Scientist: The target is the bacterial UPF0102 protein A2Z27_00235: MVGKVNKKLSGKEGEDSAVNYLAGLGYKILHRNFRAGRKEIDIVALDGKELVFVEVKAGKSKEFGEPELRVDERKQKNLAEVAQKFLAETKLDFESCRFDVLGVDLETKMIVHYRGAFVLPEQE

The starting minibinder is: EEEEELEEVREFLEEVEEEAEEEPEISPELVEAGKEAIKELKENLPEYAEKILLMMRAVRHGPVNVYFEGNPALSILGTAAYEIQRRRRRRRR

Folding the sequences together gives this model.
């Protein structure tokens, strides 16, 4: 089989598509690839007064709606740590925050948006 | 076969249209936009059927918003389906 698609090479295009989608919904895009150390969040945005941290997953449309859109617990912890650093540095006026996942298929142009896929864990 | 898949798609489109009209919290603007989108999709079904089947698969496990870049009719359908599912889950509590 020739012409295998490398999902890593399409990552930027997937993020561009996700940003265009979110902007079309009226979200204000604050950051792309916001980093804390070696960890990052793909997109940080505002949905009105709600701060949204977004994970973008490139994939195939027939796989959307399956558990593959889930963010495993280790990834959730990593994203929460980066989000906490953003929250400590920001002066934004917001009322709540959430984590979203976007599945993007560049071939079909399909985006699946899972709003509120998880929340920040309570501090132990 | 293809004819069975097209019939499943037609049933989904009719279900979304009917349920949008029955849902009191969906805006009249979205209901009207949904009717117009569904009319266009029905008139061009062979072209859209595969993407609508993908949408049907994606929404199977709960409310997700489905969008197709560059296709307003498919995206309006996805929004209407999402709003119906989301609001019905809230009322069942």

Where do they meet?

Colleague: Binder residues 65, 67 and 69 form backbone hydrogen bonds with target strand residues His113, Ile111 and Lys109. Binder Leu54, from helix 3, joins Val66 and Phe68, from the binder's strand, around target Met110. All structures and outcomes here are computed, with no measurements behind them.

Scientist: What's the predicted effect of the binder substitutions Ala58→Leu/Val66→Ile?

Colleague: Strongly negative. Leu58 presses against target Phe64 and Val112, which alanine only grazes, and Ile66 keeps target Met110. Binder Arg57 stops packing against target Lys62, perhaps because the helix shifts.

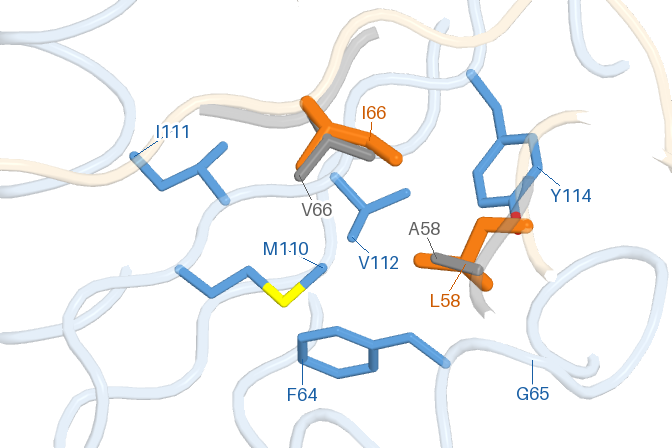
Ala58→Leu/Val66→Ile, with old side chains gray and new ones orange, near target Phe64, Met110 and Val112 in blue. In every panel, a dashed line is a polar contact in that particular model; some don't hold up in repeat predictions, and the text doesn't count them.

Scientist: In the model, does Leu54→His/Val66→Tyr tighten or loosen the complex?

Colleague: It loosens it greatly, leaving no reliable pose. Both original side chains touch target Met110, which may suit them better than polar rings.

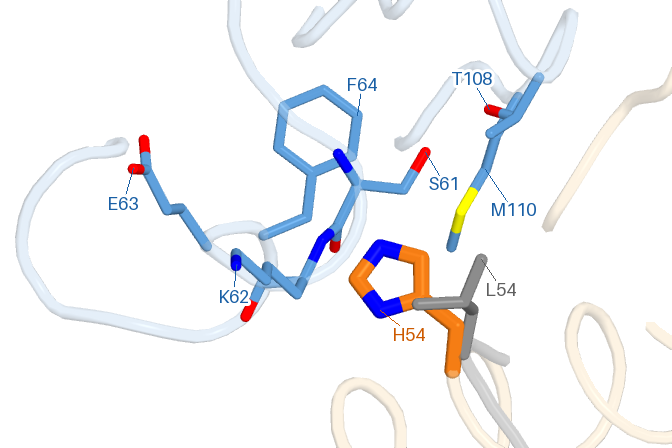
Leu54→His laid onto the parent's pose, near target Ser61, Lys62 and Met110.

Scientist: Rate the prediction for Asn65→Phe/Arg89→Ala: helps, hurts or neutral?

Colleague: Hurts. Phe65 keeps the backbone bond and adds contact with target Tyr21, while position 89, in helix 4, has no lasting contact either way. That leaves the loss unexplained.

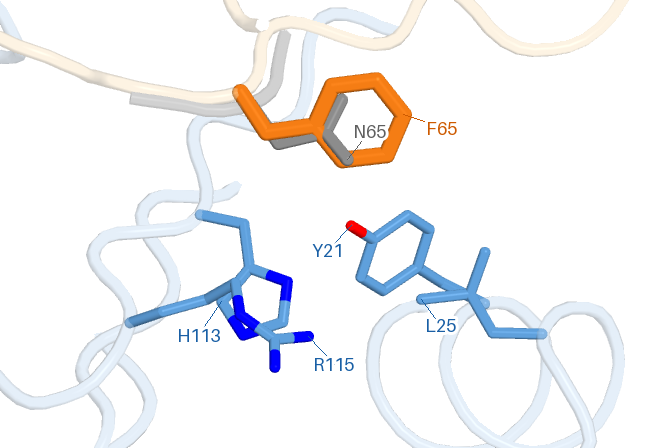
Asn65→Phe beside target Tyr21 and His113.

Scientist: What's the expected effect of Met55→Tyr/Asn65→Thr?

Colleague: Very negative, with no dependable placement. Met55, in helix 3, only brushes target Met110, and Asn65 bonds through its backbone, so the cause is unclear.

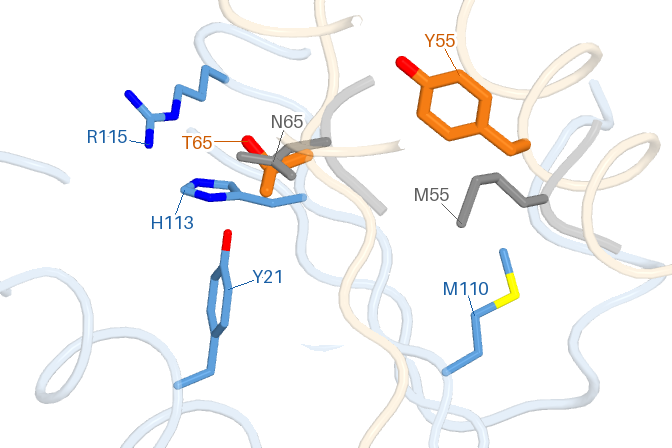
Met55→Tyr/Asn65→Thr near target Met110 and His113.

Scientist: Does Asn65→Phe/Tyr67→Ile tighten or loosen the modelled complex?

Colleague: It loosens it considerably. Phe65 reaches target Tyr21 and Leu25, and Ile67 retains tyrosine's partners, target Tyr21 and Ile111. Added contacts evidently don't guarantee a better fit.

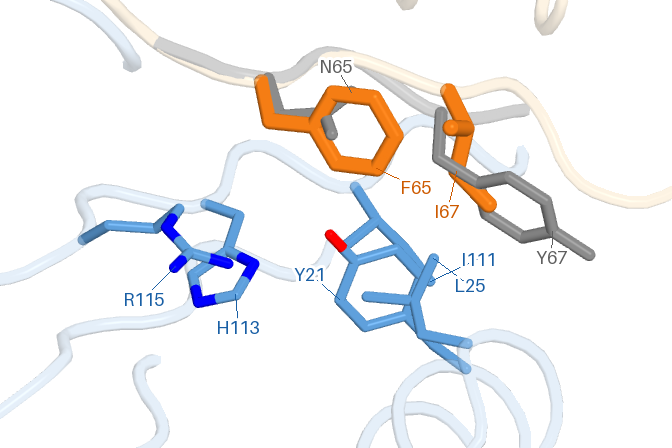
Asn65→Phe/Tyr67→Ile with target Tyr21, Leu25 and Ile111.

Scientist: How does Lys51→Asn/Ala58→Gly rate in the predictions?

Colleague: It hurts badly, and the pose becomes uncertain. Both original residues only skim the target; glycine's flexibility might destabilize helix 3, where they sit.

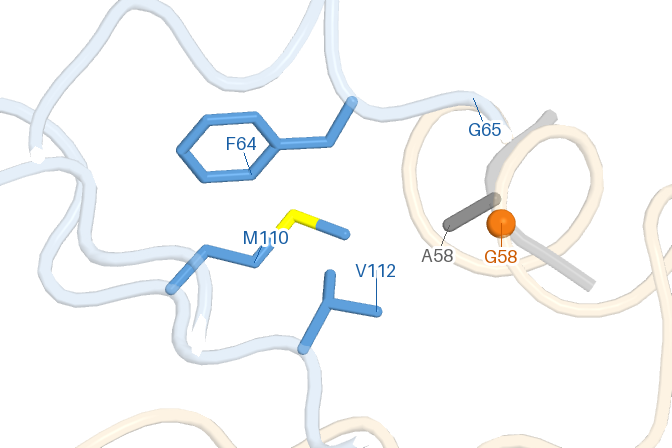
Ala58→Gly near target Phe64 and Val112.

Scientist: What does Asn65→Tyr/Tyr67→Met do to predicted binding?

Colleague: The effect is strongly negative. Tyr65 gains target Tyr21, Met67 keeps the old contacts, and both backbone bonds survive. Aromatics may suit position 65 poorly, though none appears as a lone substitution.

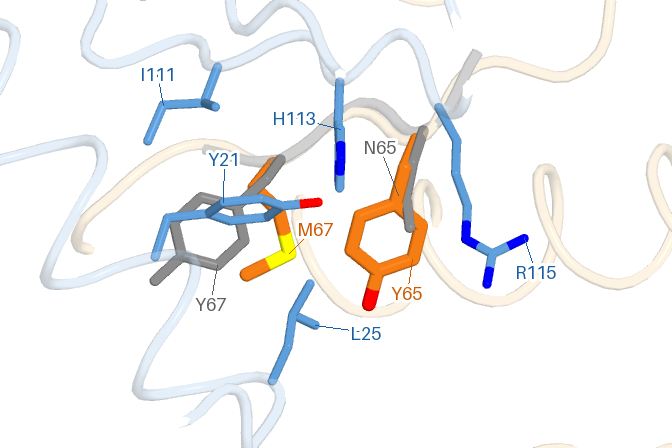
Asn65→Tyr/Tyr67→Met beside target Tyr21, Ile111 and His113.

Scientist: Is the computed complex tighter or looser with Lys51→His/Arg57→Ala?

Colleague: Neither, so the parent sequence stays. Position 51 loses its faint touch on target Thr108, and Ala57 gives up arginine's packing and hydrogen bond to the backbone of target Lys62. Those contacts seem dispensable.

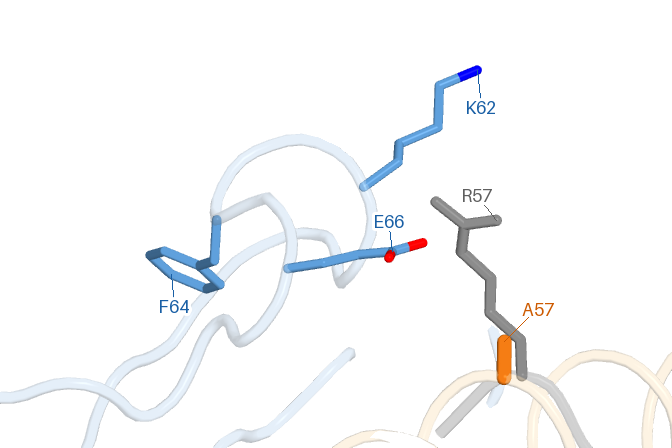
Arg57→Ala near target Lys62.

Scientist: Is Arg57→Pro/Tyr67→Phe predicted to help or hurt?

Colleague: To hurt severely. Phe67 preserves tyrosine's contacts, but Pro57 loses target Lys62. Binder His61 gains target Gly65, while Leu54 leaves target Met110. Since alanine is tolerated at 57, proline plausibly distorts the helix.

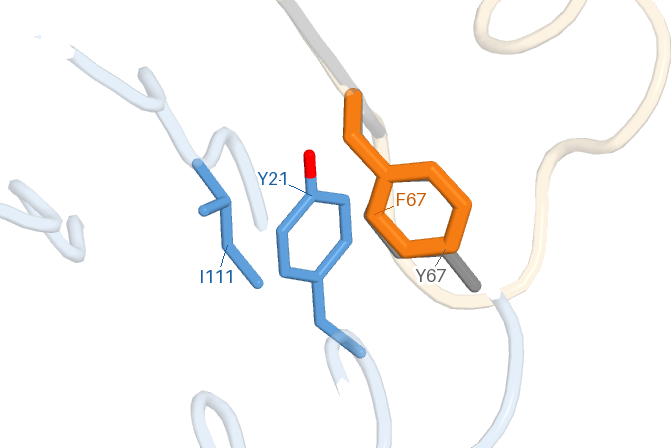
Tyr67→Phe beside target Tyr21 and Ile111.

Scientist: And the computed effect of Leu54→Phe/Arg57→Gln?

Colleague: Sharply negative, without a trustworthy pose. Leu54 fits against target Ser61, Lys62 and Met110, where a rigid ring may not. Arg57's contacts look less important.

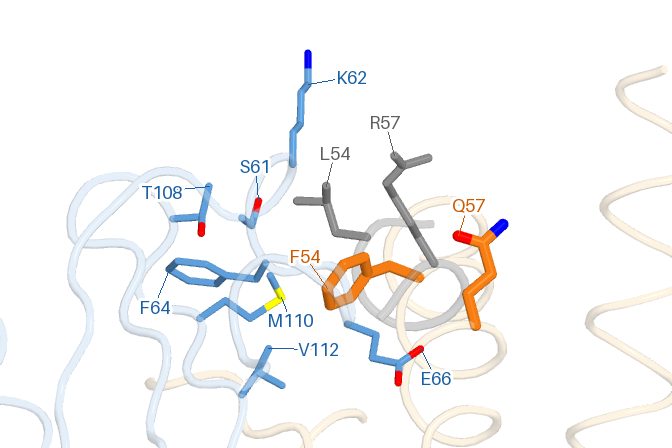
Leu54→Phe/Arg57→Gln near target Ser61, Lys62 and Met110.

Scientist: Does Arg57→Glu/Tyr67→Val tighten or loosen the predicted complex?

Colleague: Neither, and the design isn't kept. Glu57 loses target Lys62, Val67 still meets target Tyr21 and Ile111, and binder Val66 gains target Val112. Here, position 67 manages without a ring.

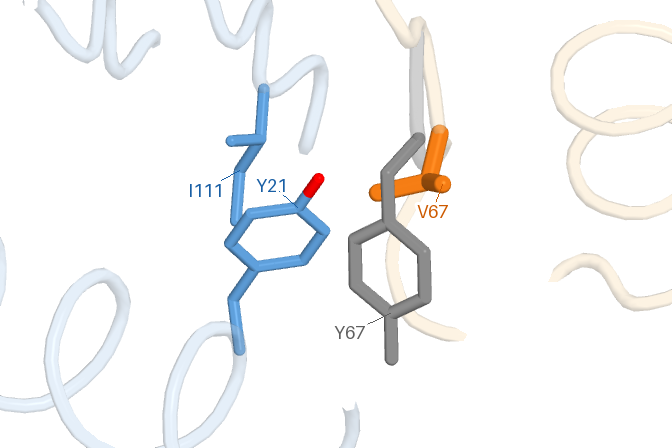
Tyr67→Val beside target Tyr21 and Ile111.

Scientist: Rate Ala58→Gln/Glu69→Ile in the model.

Colleague: Neutral, so the parent sequence stands. Gln58 packs more closely than alanine and hydrogen-bonds to the backbone of target Ser61 and Phe64. In the loop after the binder's strand, Ile69 trades glutamate's hydrogen bond with target Ser17 for contact with target Lys109 and Ile111. Gains and losses may cancel.

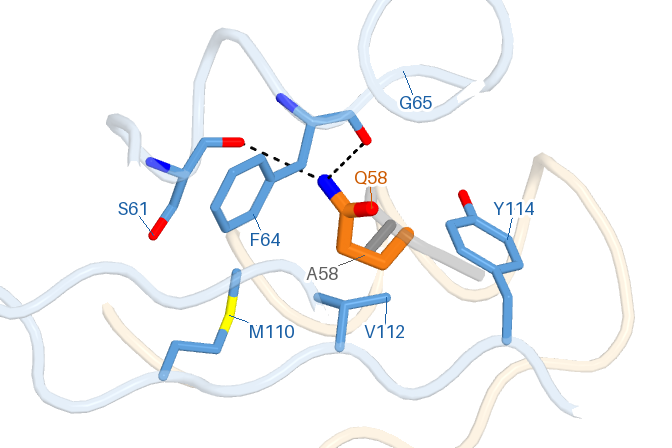
Ala58→Gln near target Ser61 and Phe64.

Scientist: What effect is predicted for Leu54→Tyr/Asn65→Ser?

Colleague: A heavily negative one, with no settled placement. Again a ring replaces the leucine against target Met110, suggesting a shape mismatch, although serine could contribute.

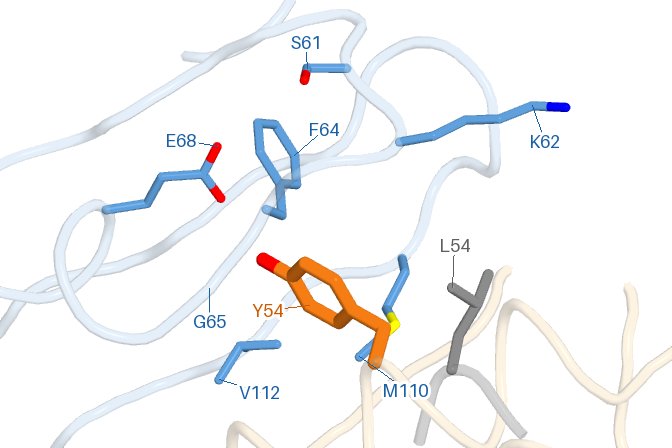
Leu54→Tyr near target Ser61, Lys62 and Met110.

Scientist: Does Asn65→Ile/Glu69→Met tighten or loosen the modelled complex?

Colleague: It tightens it, and this design becomes the parent sequence. Ile65, a good strand former, adds packing against target His113 and Arg115. Met69 loses the hydrogen bond to target Ser17 but lies against that residue and target Lys109 and Ile111. Both backbone bonds persist. Extra nonpolar packing probably helps, though neither substitution can be credited alone.

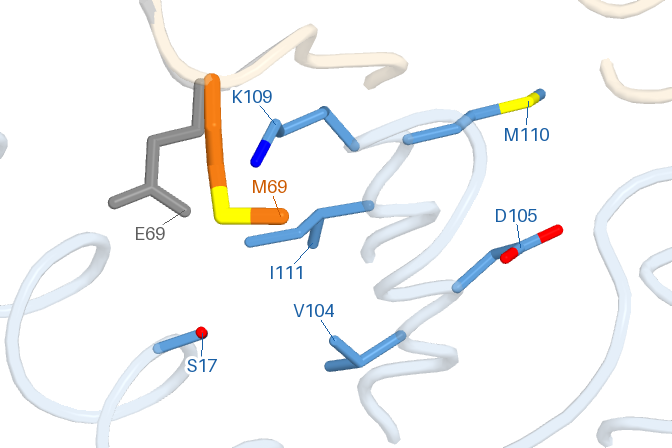
Glu69→Met among target Ser17, Lys109 and Ile111.

Scientist: Should Lys51→Pro/Met69→Asn help or hurt, by prediction?

Colleague: It hurts a lot. Asn69 keeps the backbone bond but none of methionine's packing. Pro51 loses the light contact with target Thr108 and may strain helix 3.

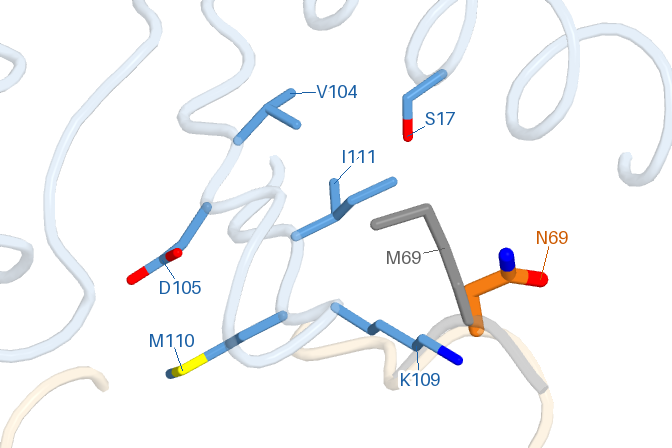
Met69→Asn among target Ser17, Lys109 and Ile111.

Scientist: What's the predicted effect of Tyr48→Asn/Ala81→Val?

Colleague: Positive. Both join the parent sequence. These positions, in helices 3 and 4, make no consistent target contact before or after, so the contacts can't explain the gain.

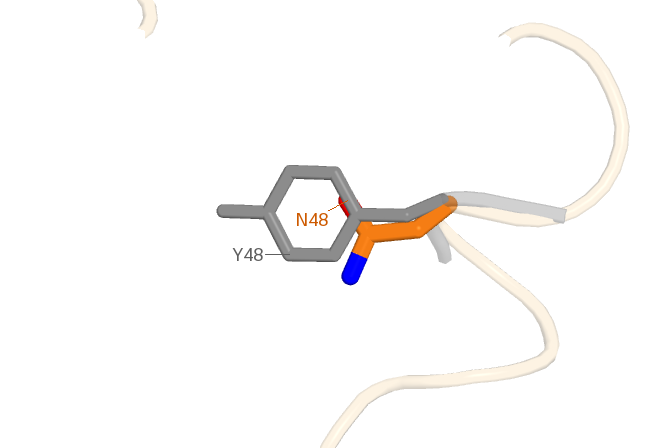
Tyr48→Asn, with no target residue close enough to draw.

Scientist: Is the computed complex tighter or looser with Leu54→Ser/Phe68→Asn?

Colleague: Much looser. The parent's Leu54 contacts target Ser61, Lys62, Thr108 and Met110; serine only grazes the first two. Asn68 still meets target Met110, adding target Lys109 and a hydrogen bond to target Thr108's backbone, but that apparently can't replace the lost hydrophobic bulk.

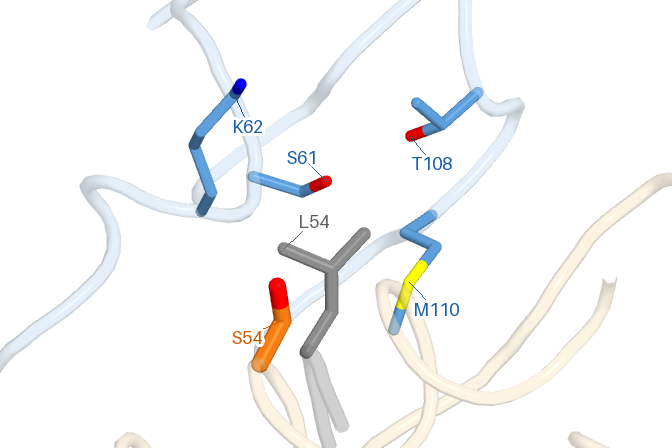
Leu54→Ser near target Ser61, Lys62, Thr108 and Met110.

Scientist: Rate the prediction for Tyr67→Val/Phe68→Asp.

Colleague: Hurts greatly. Both positions keep their partners, but binder Val66 loses target Met110, while binder Lys51, Ala58 and Met69 gain target Met110, Phe64 and Tyr21, respectively. Val67 is tolerated in an earlier design, so suspicion falls on charged Asp68 against nonpolar target Met110.

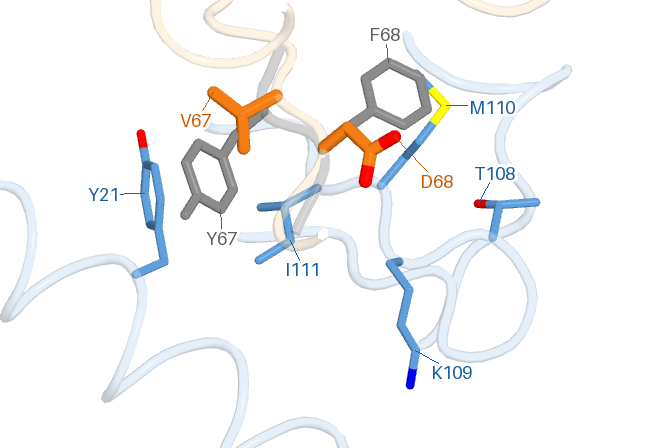
Tyr67→Val/Phe68→Asp beside target Tyr21, Met110 and Ile111.

Scientist: Which design is best overall?

Colleague: The one carrying Tyr48→Asn/Asn65→Ile/Glu69→Met/Ala81→Val, which has a confidently modelled interface and is predicted to be far better than the start: EEEEELEEVREFLEEVEEEAEEEPEISPELVEAGKEAIKELKENLPENAEKILLMMRAVRHGPVIVYFMGNPALSILGTAVYEIQRRRRRRRR

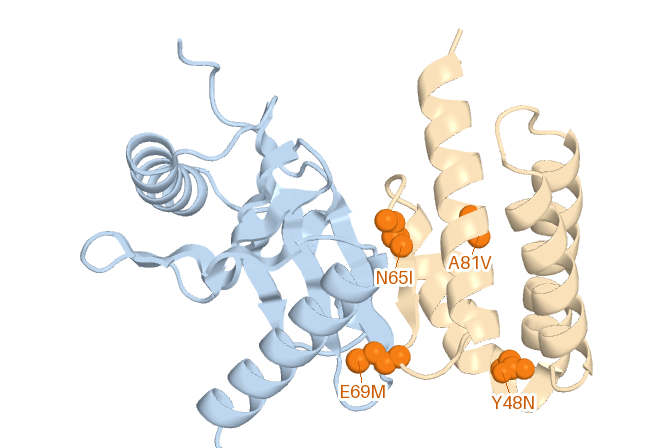
The final complex, with the target pale blue, the binder pale orange and the substituted side chains as orange spheres.

Scientist: So what does this target want from a binder?

Colleague: The predictions favor backbone pairing from binder positions 65, 67 and 69 to target His113, Ile111 and Lys109, reinforced by hydrophobic side chains. Isoleucine at 65 and methionine at 69 work well together. Position 67 covers target Tyr21 and Ile111 with tyrosine, though valine can serve. Around target Met110, they favor keeping binder Leu54, Val66 and Phe68, whereas Arg57 is replaceable.

They disfavor rings or serine at 54, aromatics at 65, small polar or charged residues at 68, asparagine at 69, and proline or glycine in helix 3. Because the substitutions come in pairs, each of those single-position preferences remains an inference.